# Substitutions in a minibinder against a Telluria group polyketide cyclase

Target, polyketide cyclase: MNIAQTERIIDADIAEVWEKVCFYEEVKGRPNWFLRWALPLPVRTVGDHKTVGTLCRCEYGDQQFILKRITRSSHNAALEFSVTQASEQFQRHLALLGGSIYLSRLPDGRTLVSMATSYAPKGADNMLRRFLVDQVIRSMHRFVMGDMANSIRHARKAQPANC

Starting binder, 87 residues: SSELEDIIELVTILLSNYAEDGEDIKEVIKKILKKFKKQFPDLSDKELKKIVKRIIKKLKKRIEDGEDVQQIAVILLEVADEVLKED

Structure prediction before any mutation:
């Protein structure tokens, strides 16, 4: 079992970030074409990310999907899941096993996000393939966390002044 | 072989993303080429350089910004020479 982990600080309160983690329905912005080849970008997520045992469906382009079972949901702290099923495109270079998102409140009010993905390699398991797959997954983490940060900034600009 | 072609494709994918992210791509390329040489020890210096040129050609098809492709290509060729000289 291999684990790829990425951390990023998001300039938002932990409750705002947790809301995006729980109700992350679509990736917005310019998807990197390379993520579309190796790991299709999520178009929509269906299901409740808050309830342990819930089955959540992340939908991607070209009829691609991942089914996740929520294995831990701690408010403002942690979401963990296992991958129960993944469509063919996700299984080309690796077998996705599960993932986690941990949140920590920083002293200055910002949020540290730690995103991890567990996987099994496909094909020859060697140092070069492990490095390349790890870097591709970390790039996807950075894109998703960047999209979360952008979504929060967009929502702030759209809010009435009395919120 | 199929393994070599998979690795070339993964390298091309990863480097395409670095052109957009603006991270320190030289250190990543150095790690890739050192690991590549270790994984395929029977490749001659000439064969490794051919593979690097194939990756550059694939990048030109995938990256819209020609200056980004040229920058990556220069770094790939420079680091390949450095890695080959370390033996």
């Amino acid at each position: 079992m291999n684990i790829a982990q990425t951390e990023r600080i998001i300039d938002a309160d932990i409750a705002e970030v947790w809301e995006k983690v729980c109700f992350y329905e679509e990736v917005k912005g310019r998807p990197n074409w390379f993520l579309r080849w190796a790991l299709p970008l999520p178009v929509r997520t269906v299901g409740d990310h808050k309830t342990v045992g819930t089955l959540c469906r992340c939908e991607y382009g070209d009829q691609q999907f991942i089914l996740k079972r929520i294995t831990r949901s701690s408010h403002n702290a942690a979401l963990e899941f296992s991958v129960t099923q993944a469509s063919e495109q996700f299984q080309r270079h690796l077998a996705l096993l599960g993932g986690s998102i941990y949140l920590s409140r920083l002293p200055d009010g910002r949020t540290l996000v730690s995103m991890a993905t567990s996987y099994a390699p496909k094909g020859a398991d060697n140092m070069l393939r492990r490095f390349l797959v790890d870097q591709v997954i970390r790039s996807m983490h950075r894109f998703v966390m960047g999209d979360m940060a952008n979504s929060i900034r967009h929502a702030r600009k759209a809010q009435p002044a009395n919120c | 072989s199929s393994e070599l072609e998979d690795i070339i494709e993964l390298v091309t994918i990863l480097l395409s993303n670095y052109a957009e992210d603006g991270e320190d791509i030289k250190e990543v390329i150095k790690k890739i080429l050192k690991k590549f040489k270790k994984q395929f020890p029977d490749l001659s210096d000439k064969e490794l350089k051919k593979i690097v040129k194939r990756i550059i050609k694939k990048l030109k098809k995938r990256i819209e910004d020609g200056e980004d492709v040229q920058q990556i290509a220069v770094i790939l060729l420079e680091v390949a020479d450095e890695v080959l000289k370390e033996d």

Binder helices 1 and 2 lay against a target helix presenting hydrophobic Leu128, Phe131 and Leu132, flanked by Arg129 and Arg142. All structures and binding effects described here were inferred by computation, not observed. Each mutant was built on the current lead, initially the starting binder. Substituted residues belong to the binder, and their contact partners to the target.

## Glu3Gln/Val11Leu/Arg62Val

Glu3 hydrogen-bonded to target Asn126, Val11 packed against Leu132, and Arg62 against Trp33. The binder bearing these substitutions was predicted to greatly underperform the current lead and was discarded. No reliable binding mode emerged, leaving the cause unresolved.

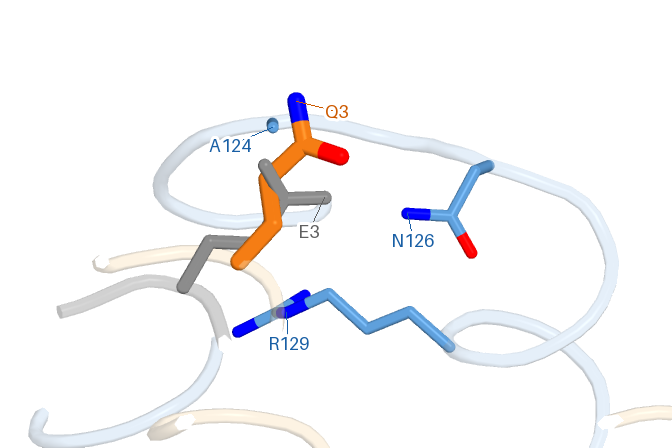
Glu3Gln (old side chain gray, new orange) with target Ala124, Asn126 and Arg129 (blue). Throughout, dashed lines are the polar contacts of just the one model drawn; the text goes by what most predictions agree on, which may be fewer bonds.

## Glu9Arg/Lys35Pro

Glu9 touched target Trp37, while Lys35 lay against Leu128 and Phe131. The variant showed sharply reduced predicted binding and was dropped. It could not be placed with confidence; proline may have disrupted helix 2.

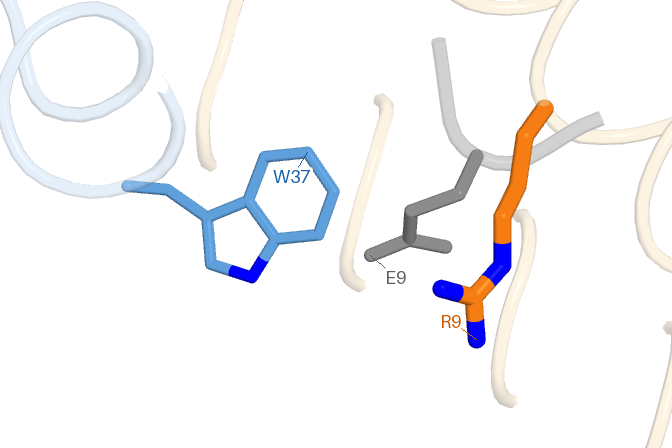
Glu9Arg, superposed on the lead's pose, with target Trp37.

## Glu3Phe/Asp21Tyr/Lys35Ile

Glu3 bonded to target Asn126, Asp21 grazed Ser139 and Arg142, and Lys35 met Leu128 and Phe131. Carrying these substitutions, the modelled complex appeared far less stable, so the lead was kept. Its pose was uncertain, though phenylalanine could not have preserved the Asn126 bond.

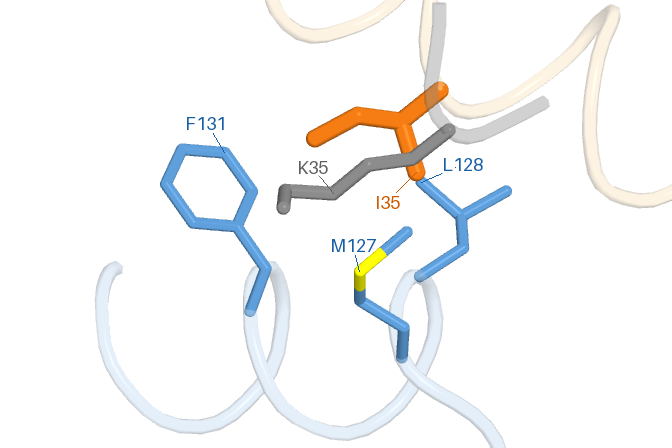
Lys35Ile with target Met127, Leu128 and Phe131.

## Asp21Asn/Lys35Leu

Asp21 only skirted target Ser139 and Arg142, while Lys35 rested on Leu128 and Phe131. Predicted affinity stood far above that of the current lead, which this mutant replaced.

Asn21 hydrogen-bonded to the Ser139 backbone and packed against Phe143, and Leu35 added Met127 to its partners. An amide can donate a bond that aspartate cannot, and leucine plausibly suited the hydrophobic patch better than lysine, although neither substitution was isolated. Binder Glu3 also gained a salt bridge to Arg129.

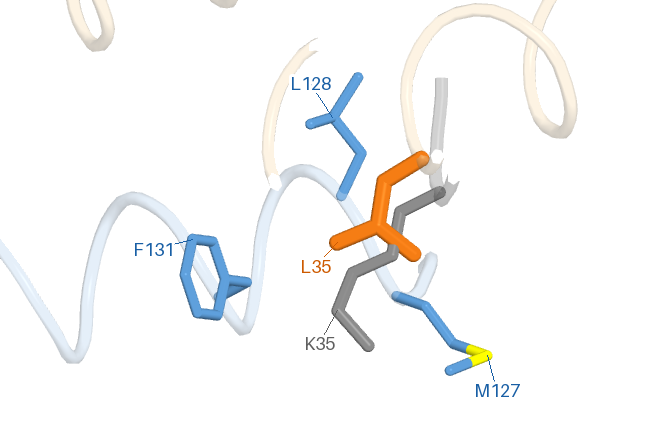
Lys35Leu with target Met127, Leu128 and Phe131.

## Asn17Leu/Phe36Tyr/Glu82Ile

Asn17 hydrogen-bonded to target Ser139, Phe36 touched Leu128, and Glu82, in helix 4, had no lasting contact. The binder bearing these substitutions was predicted to perform about like the current lead and was not adopted. Leu17 packed against Val136, Ser139 and Met140, perhaps offsetting the lost bond. Tyr36 kept Leu128, and Ile82 remained outside the interface.

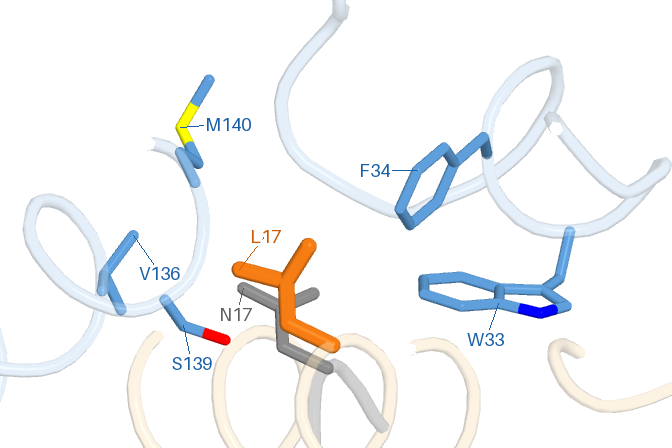
Asn17Leu with target Val136, Ser139 and Met140.

## Phe36Tyr/Gln39Asp

Both Phe36 and Gln39 contacted target Leu128, and Gln39 also touched Asn126. The variant showed reduced predicted binding and was set aside. Tyr36 retained Leu128, and Asp39 hydrogen-bonded to the backbone of Met127 and Leu128. However, binder Asp6 lost His93, and Ile7 lost Arg129 and Leu132, suggesting that weaker helix 1 packing outweighed the new bonds.

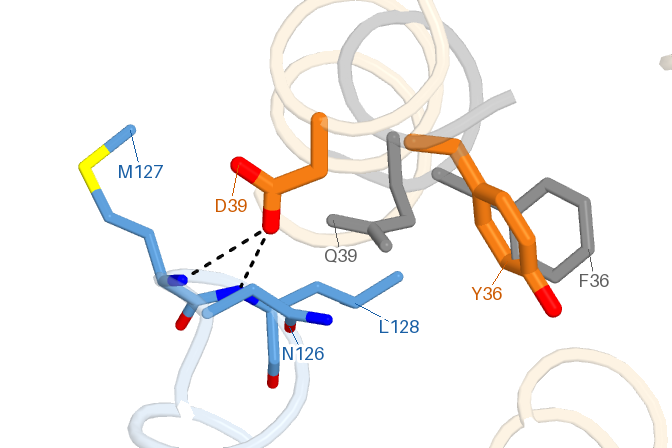
Gln39Asp and Phe36Tyr with target Asn126, Met127 and Leu128.

## Asn17Asp/Arg62Leu

Asn17 bonded to target Ser139, while Arg62, in helix 3, brushed Trp33. Carrying this pair, the modelled complex appeared much less stable, and the lead was retained. Asp17 kept the Ser139 bond and Leu62 packed against Trp33 and Trp37, but binder residues 20, 21 and 23 lost contacts with Phe143, Ser139 and Arg142, respectively. A charge beside hydrophobic Phe34 may have unsettled this end of the interface.

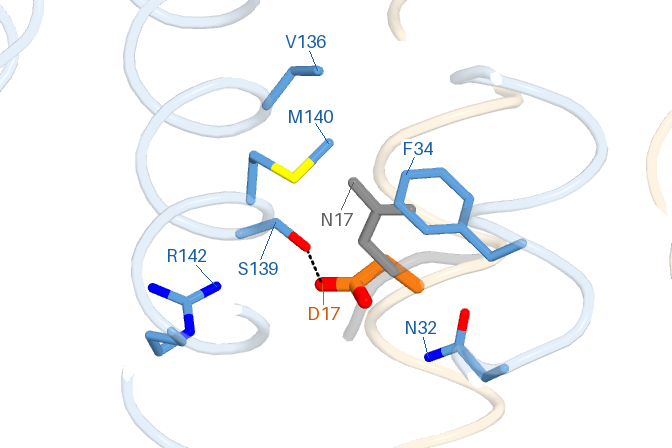
Asn17Asp with target Phe34, Ser139 and Arg142.

## Ile7Leu/Glu20Ile/Gln39Asp

Ile7 touched target Leu128, Arg129 and Leu132; Glu20 touched Pro31 and Phe143; and Gln39 touched Asn126 and Leu128. Predicted affinity stood above that of the current lead, and all three substitutions were carried forward.

Leu7 kept Leu128 and Arg129. Ile20 packed against Phe34 and Phe143, aromatic partners that probably suited it better than glutamate. Asp39 again bonded to the Met127 and Leu128 backbone, plausibly capping the target helix. Since Gln39Asp had also appeared in a less favorable mutant, the gain belonged to the combination.

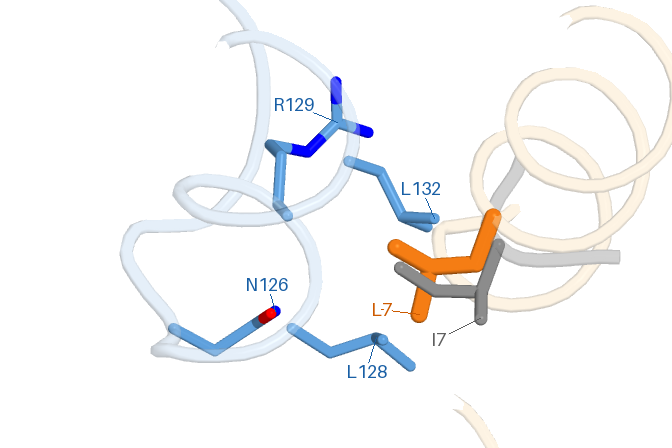
Ile7Leu with target Leu128, Arg129 and Leu132.

## Asp6Met/Glu23Ala

Asp6 and Glu23 formed salt bridges with target Arg129 and Arg142, respectively. The binder bearing both substitutions was predicted to fall far short of the current lead and was discarded. Met6 touched only His93, and Ala23 had no persistent partner. Losing charge pairs at both ends of the site was the likely cause.

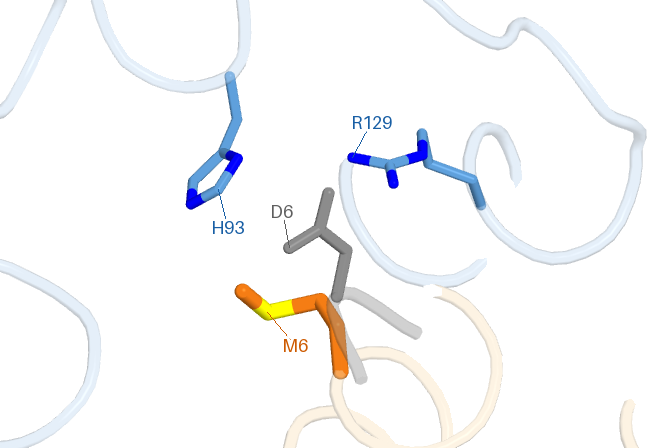
Asp6Met with target His93 and Arg129.

## Leu10Arg/Leu35Phe/Asp39Ile

Leu10 packed against target His93, Leu132 and Val133, Leu35 covered the Met127 patch, and Asp39 bonded to the adjacent backbone. The variant showed greatly reduced predicted binding and was dropped. No dependable pose was found. Arginine may have buried a charge, and isoleucine could not supply the Asp39 bonds.

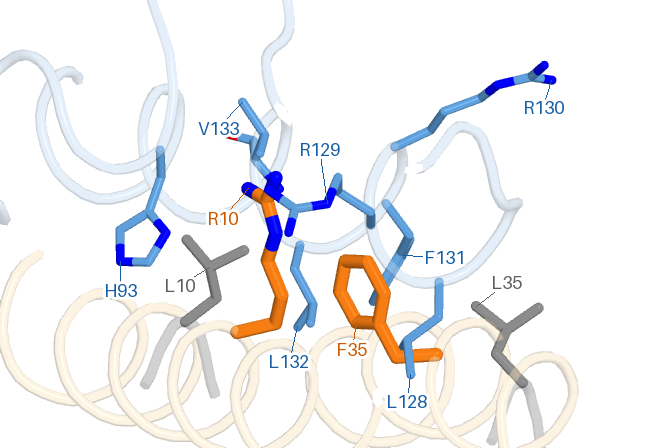
Leu10Arg and Leu35Phe, superposed on the lead's pose, with target His93, Phe131, Leu132 and Val133.

## Leu14Tyr/Phe36Met

Leu14 lay against target Gln135 and Val136, and Phe36 against Leu128. Carrying these substitutions, the modelled complex appeared far less stable, so the lead stayed. Met36 kept Leu128, while Tyr14 hydrogen-bonded to Gln135 but left Val136. The binder shifted and its Leu10 lost Leu132 and Val133, suggesting that tyrosine was too bulky.

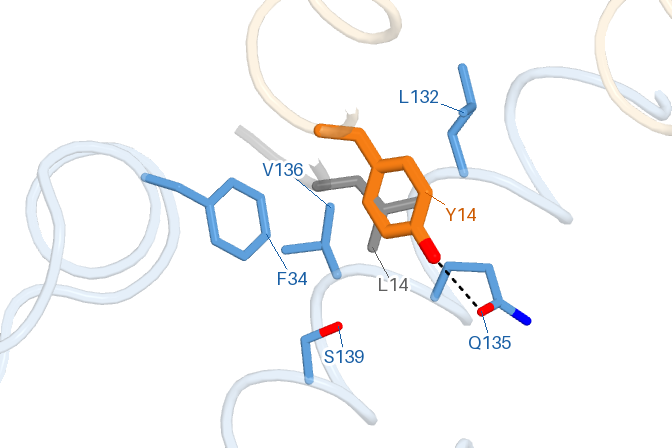
Leu14Tyr with target Leu132, Gln135 and Val136.

## Glu3Leu/Glu64Asp

Glu3 engaged target Ala124, Asn126 and Arg129, whereas Glu64, in a loop, scarcely reached Trp33. Predicted affinity stood far below that of the current lead, which was kept. The binding mode was indeterminate, but leucine could form neither the hydrogen bond nor the salt bridge of Glu3.

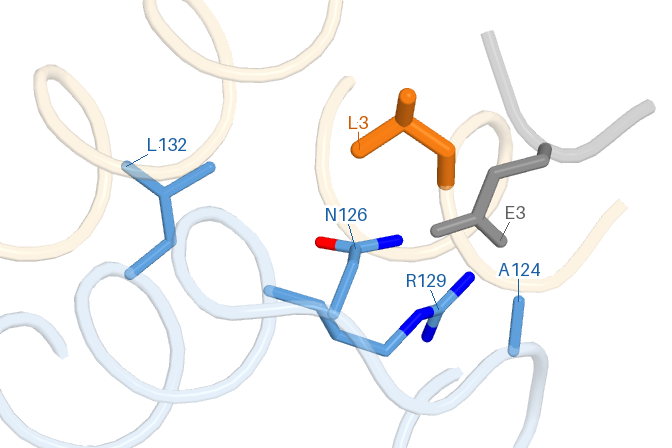
Glu3Leu, superposed on the lead's pose, with target Ala124, Asn126 and Arg129.

## Asp6Asn/Ile13Val/Glu23Ser

Asp6 paired with target Arg129, Glu23 paired with Arg142, and Ile13 touched Val136. The binder bearing these substitutions was predicted to underperform the current lead by a wide margin and was discarded. It had no well-defined pose. Removal of the same two charges again offered a likely explanation.

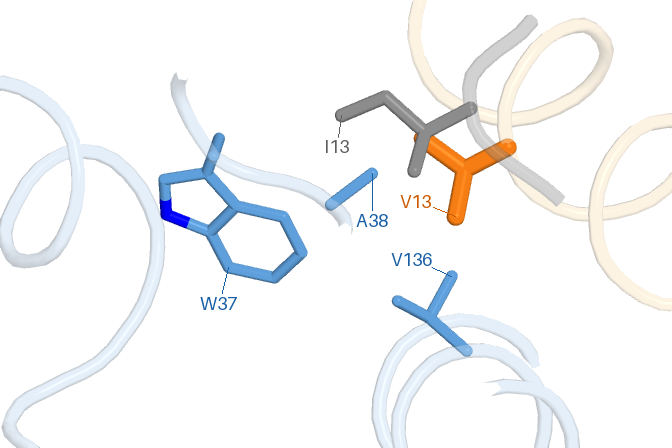
Ile13Val, superposed on the lead's pose, with target Trp37, Ala38 and Val136.

## Asp6Glu/Asn21Leu/Asp39Glu

Asp6 contacted target His93 and Arg129, Asn21 contacted Ser139 and Phe143, and Asp39 bonded to the Met127 and Leu128 backbone. The variant showed reduced predicted binding and was not adopted.

Glu6 kept its Arg129 salt bridge but lost His93, and binder Glu3 lost its own bridge. Leu21 traded its contacts for a bond from its backbone to Arg142, and Glu39 lost the Leu128 bond. Side-chain length therefore seemed to matter alongside charge.

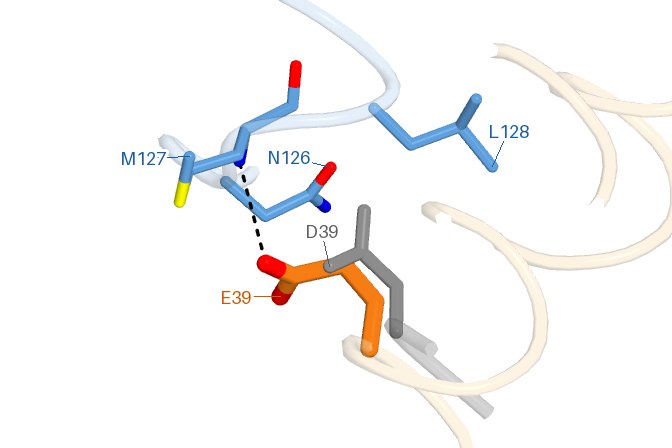
Asp39Glu with target Asn126, Met127 and Leu128.

## Glu3Met/Leu7Ala

Glu3 bonded to target Asn126 and Arg129, while Leu7 packed against Leu128 and Arg129. Carrying this pair, the modelled complex appeared much less stable, and the lead was retained. Placement was unreliable; losing a charge and shrinking a nearby side chain may both have loosened the grip on Arg129.

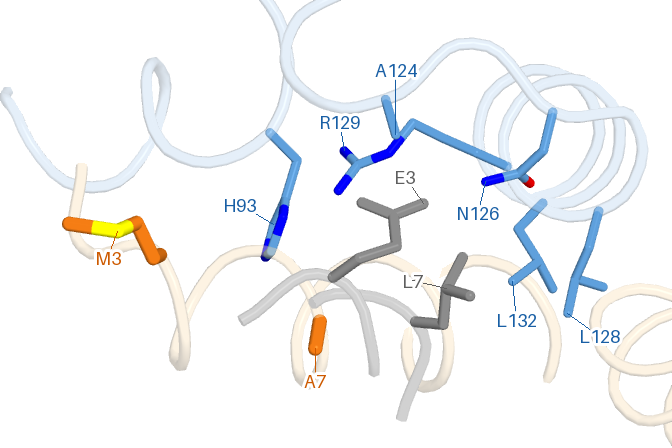
Glu3Met and Leu7Ala, superposed on the lead's pose, with target Asn126, Leu128 and Arg129.

## Glu9Phe/Ile13Thr

Glu9 touched target His93, and Ile13 touched Val136. Predicted affinity stood roughly level with that of the current lead, which remained in place. Both contacts survived and Thr13 added Pro40, while binder Leu35 lost Met127. Gains and losses may have cancelled.

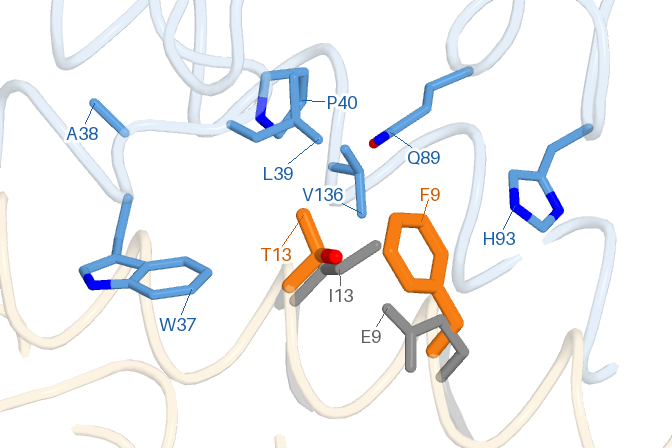
Ile13Thr and Glu9Phe with target Pro40, His93 and Val136.

## Glu3His/Arg62Lys

Glu3 contacted target Ala124, Asn126 and Arg129, while Arg62 grazed Trp33 and Phe34. The binder bearing these substitutions was predicted to greatly underperform the current lead and was dropped. Lys62 only brushed Trp37. His3 kept the Asn126 bond, but neither it nor binder Asp6 formed a salt bridge to Arg129, suggesting that hydrogen bonding could not replace the charge.

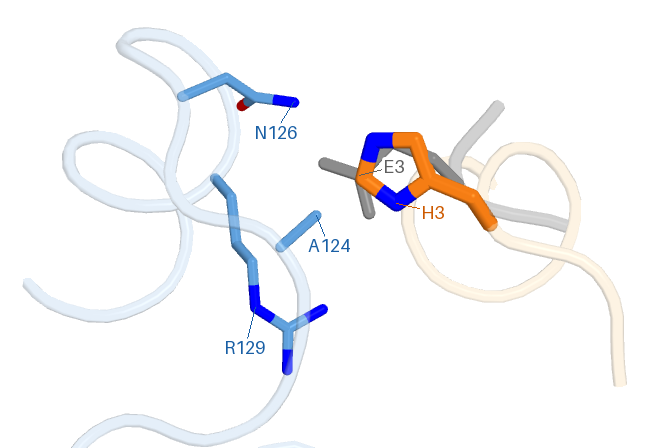
Glu3His with target Ala124, Asn126 and Arg129.

## Asn17Leu/Ile63Leu

Asn17 bonded to target Ser139, and Ile63, in a loop, lay marginally against Trp33. The variant showed essentially unchanged predicted binding and was not adopted. Leu63 stayed peripheral, while Leu17 packed against target Leu39, Val136, Ser139 and Met140, again apparently compensating for the hydrogen bond.

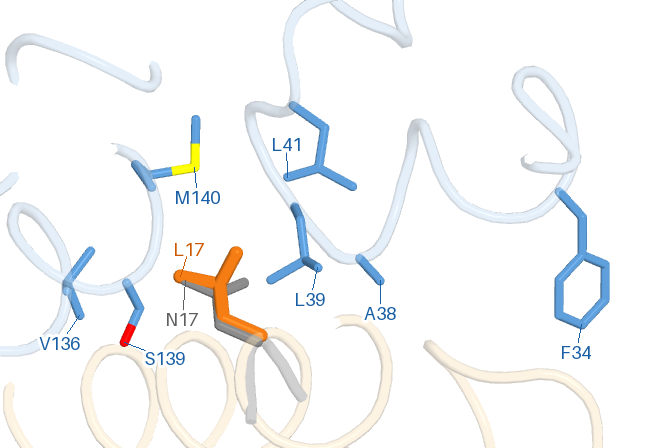
Asn17Leu with target Leu39, Val136, Ser139 and Met140.

## Final design and target preferences

The best design carried Ile7Leu/Glu20Ile/Asp21Asn/Lys35Leu/Gln39Asp. It had a confidently modelled interface and was predicted to bind far better than the starting binder.

Final binder: SSELEDLIELVTILLSNYAINGEDIKEVIKKILKLFKKDFPDLSDKELKKIVKRIIKKLKKRIEDGEDVQQIAVILLEVADEVLKED

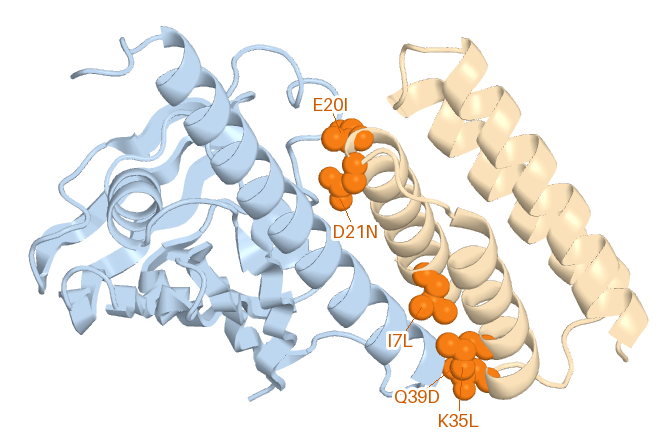
The final complex, with the target pale blue, the binder pale orange and substituted side chains as orange spheres.

The predictions favored a hydrophobic center with acidic anchors at both ends, although no substitution was tested alone. Binder Leu7, Leu10, Val11, Leu14, Ile32, Leu35 and Phe36 covered the target helix from Met127 to Val136, and Ile20 met Phe34 and Phe143. Binder Glu3 and Asp6 paired with target Arg129, and Glu23 with Arg142. Short polar side chains at binder positions 21 and 39, asparagine and aspartate, bonded to the target backbone.

Binder position 17 accepted asparagine or leucine, and Glu9Phe/Ile13Thr was tolerated. The predictions argued against neutralizing the acidic anchors, lengthening those at 6 and 39, placing charge at 10 or 17, tyrosine at 14, or proline at 35. Every mutant that replaced binder Arg62 also fared much worse, which its marginal contacts did not explain and accompanying substitutions may have caused.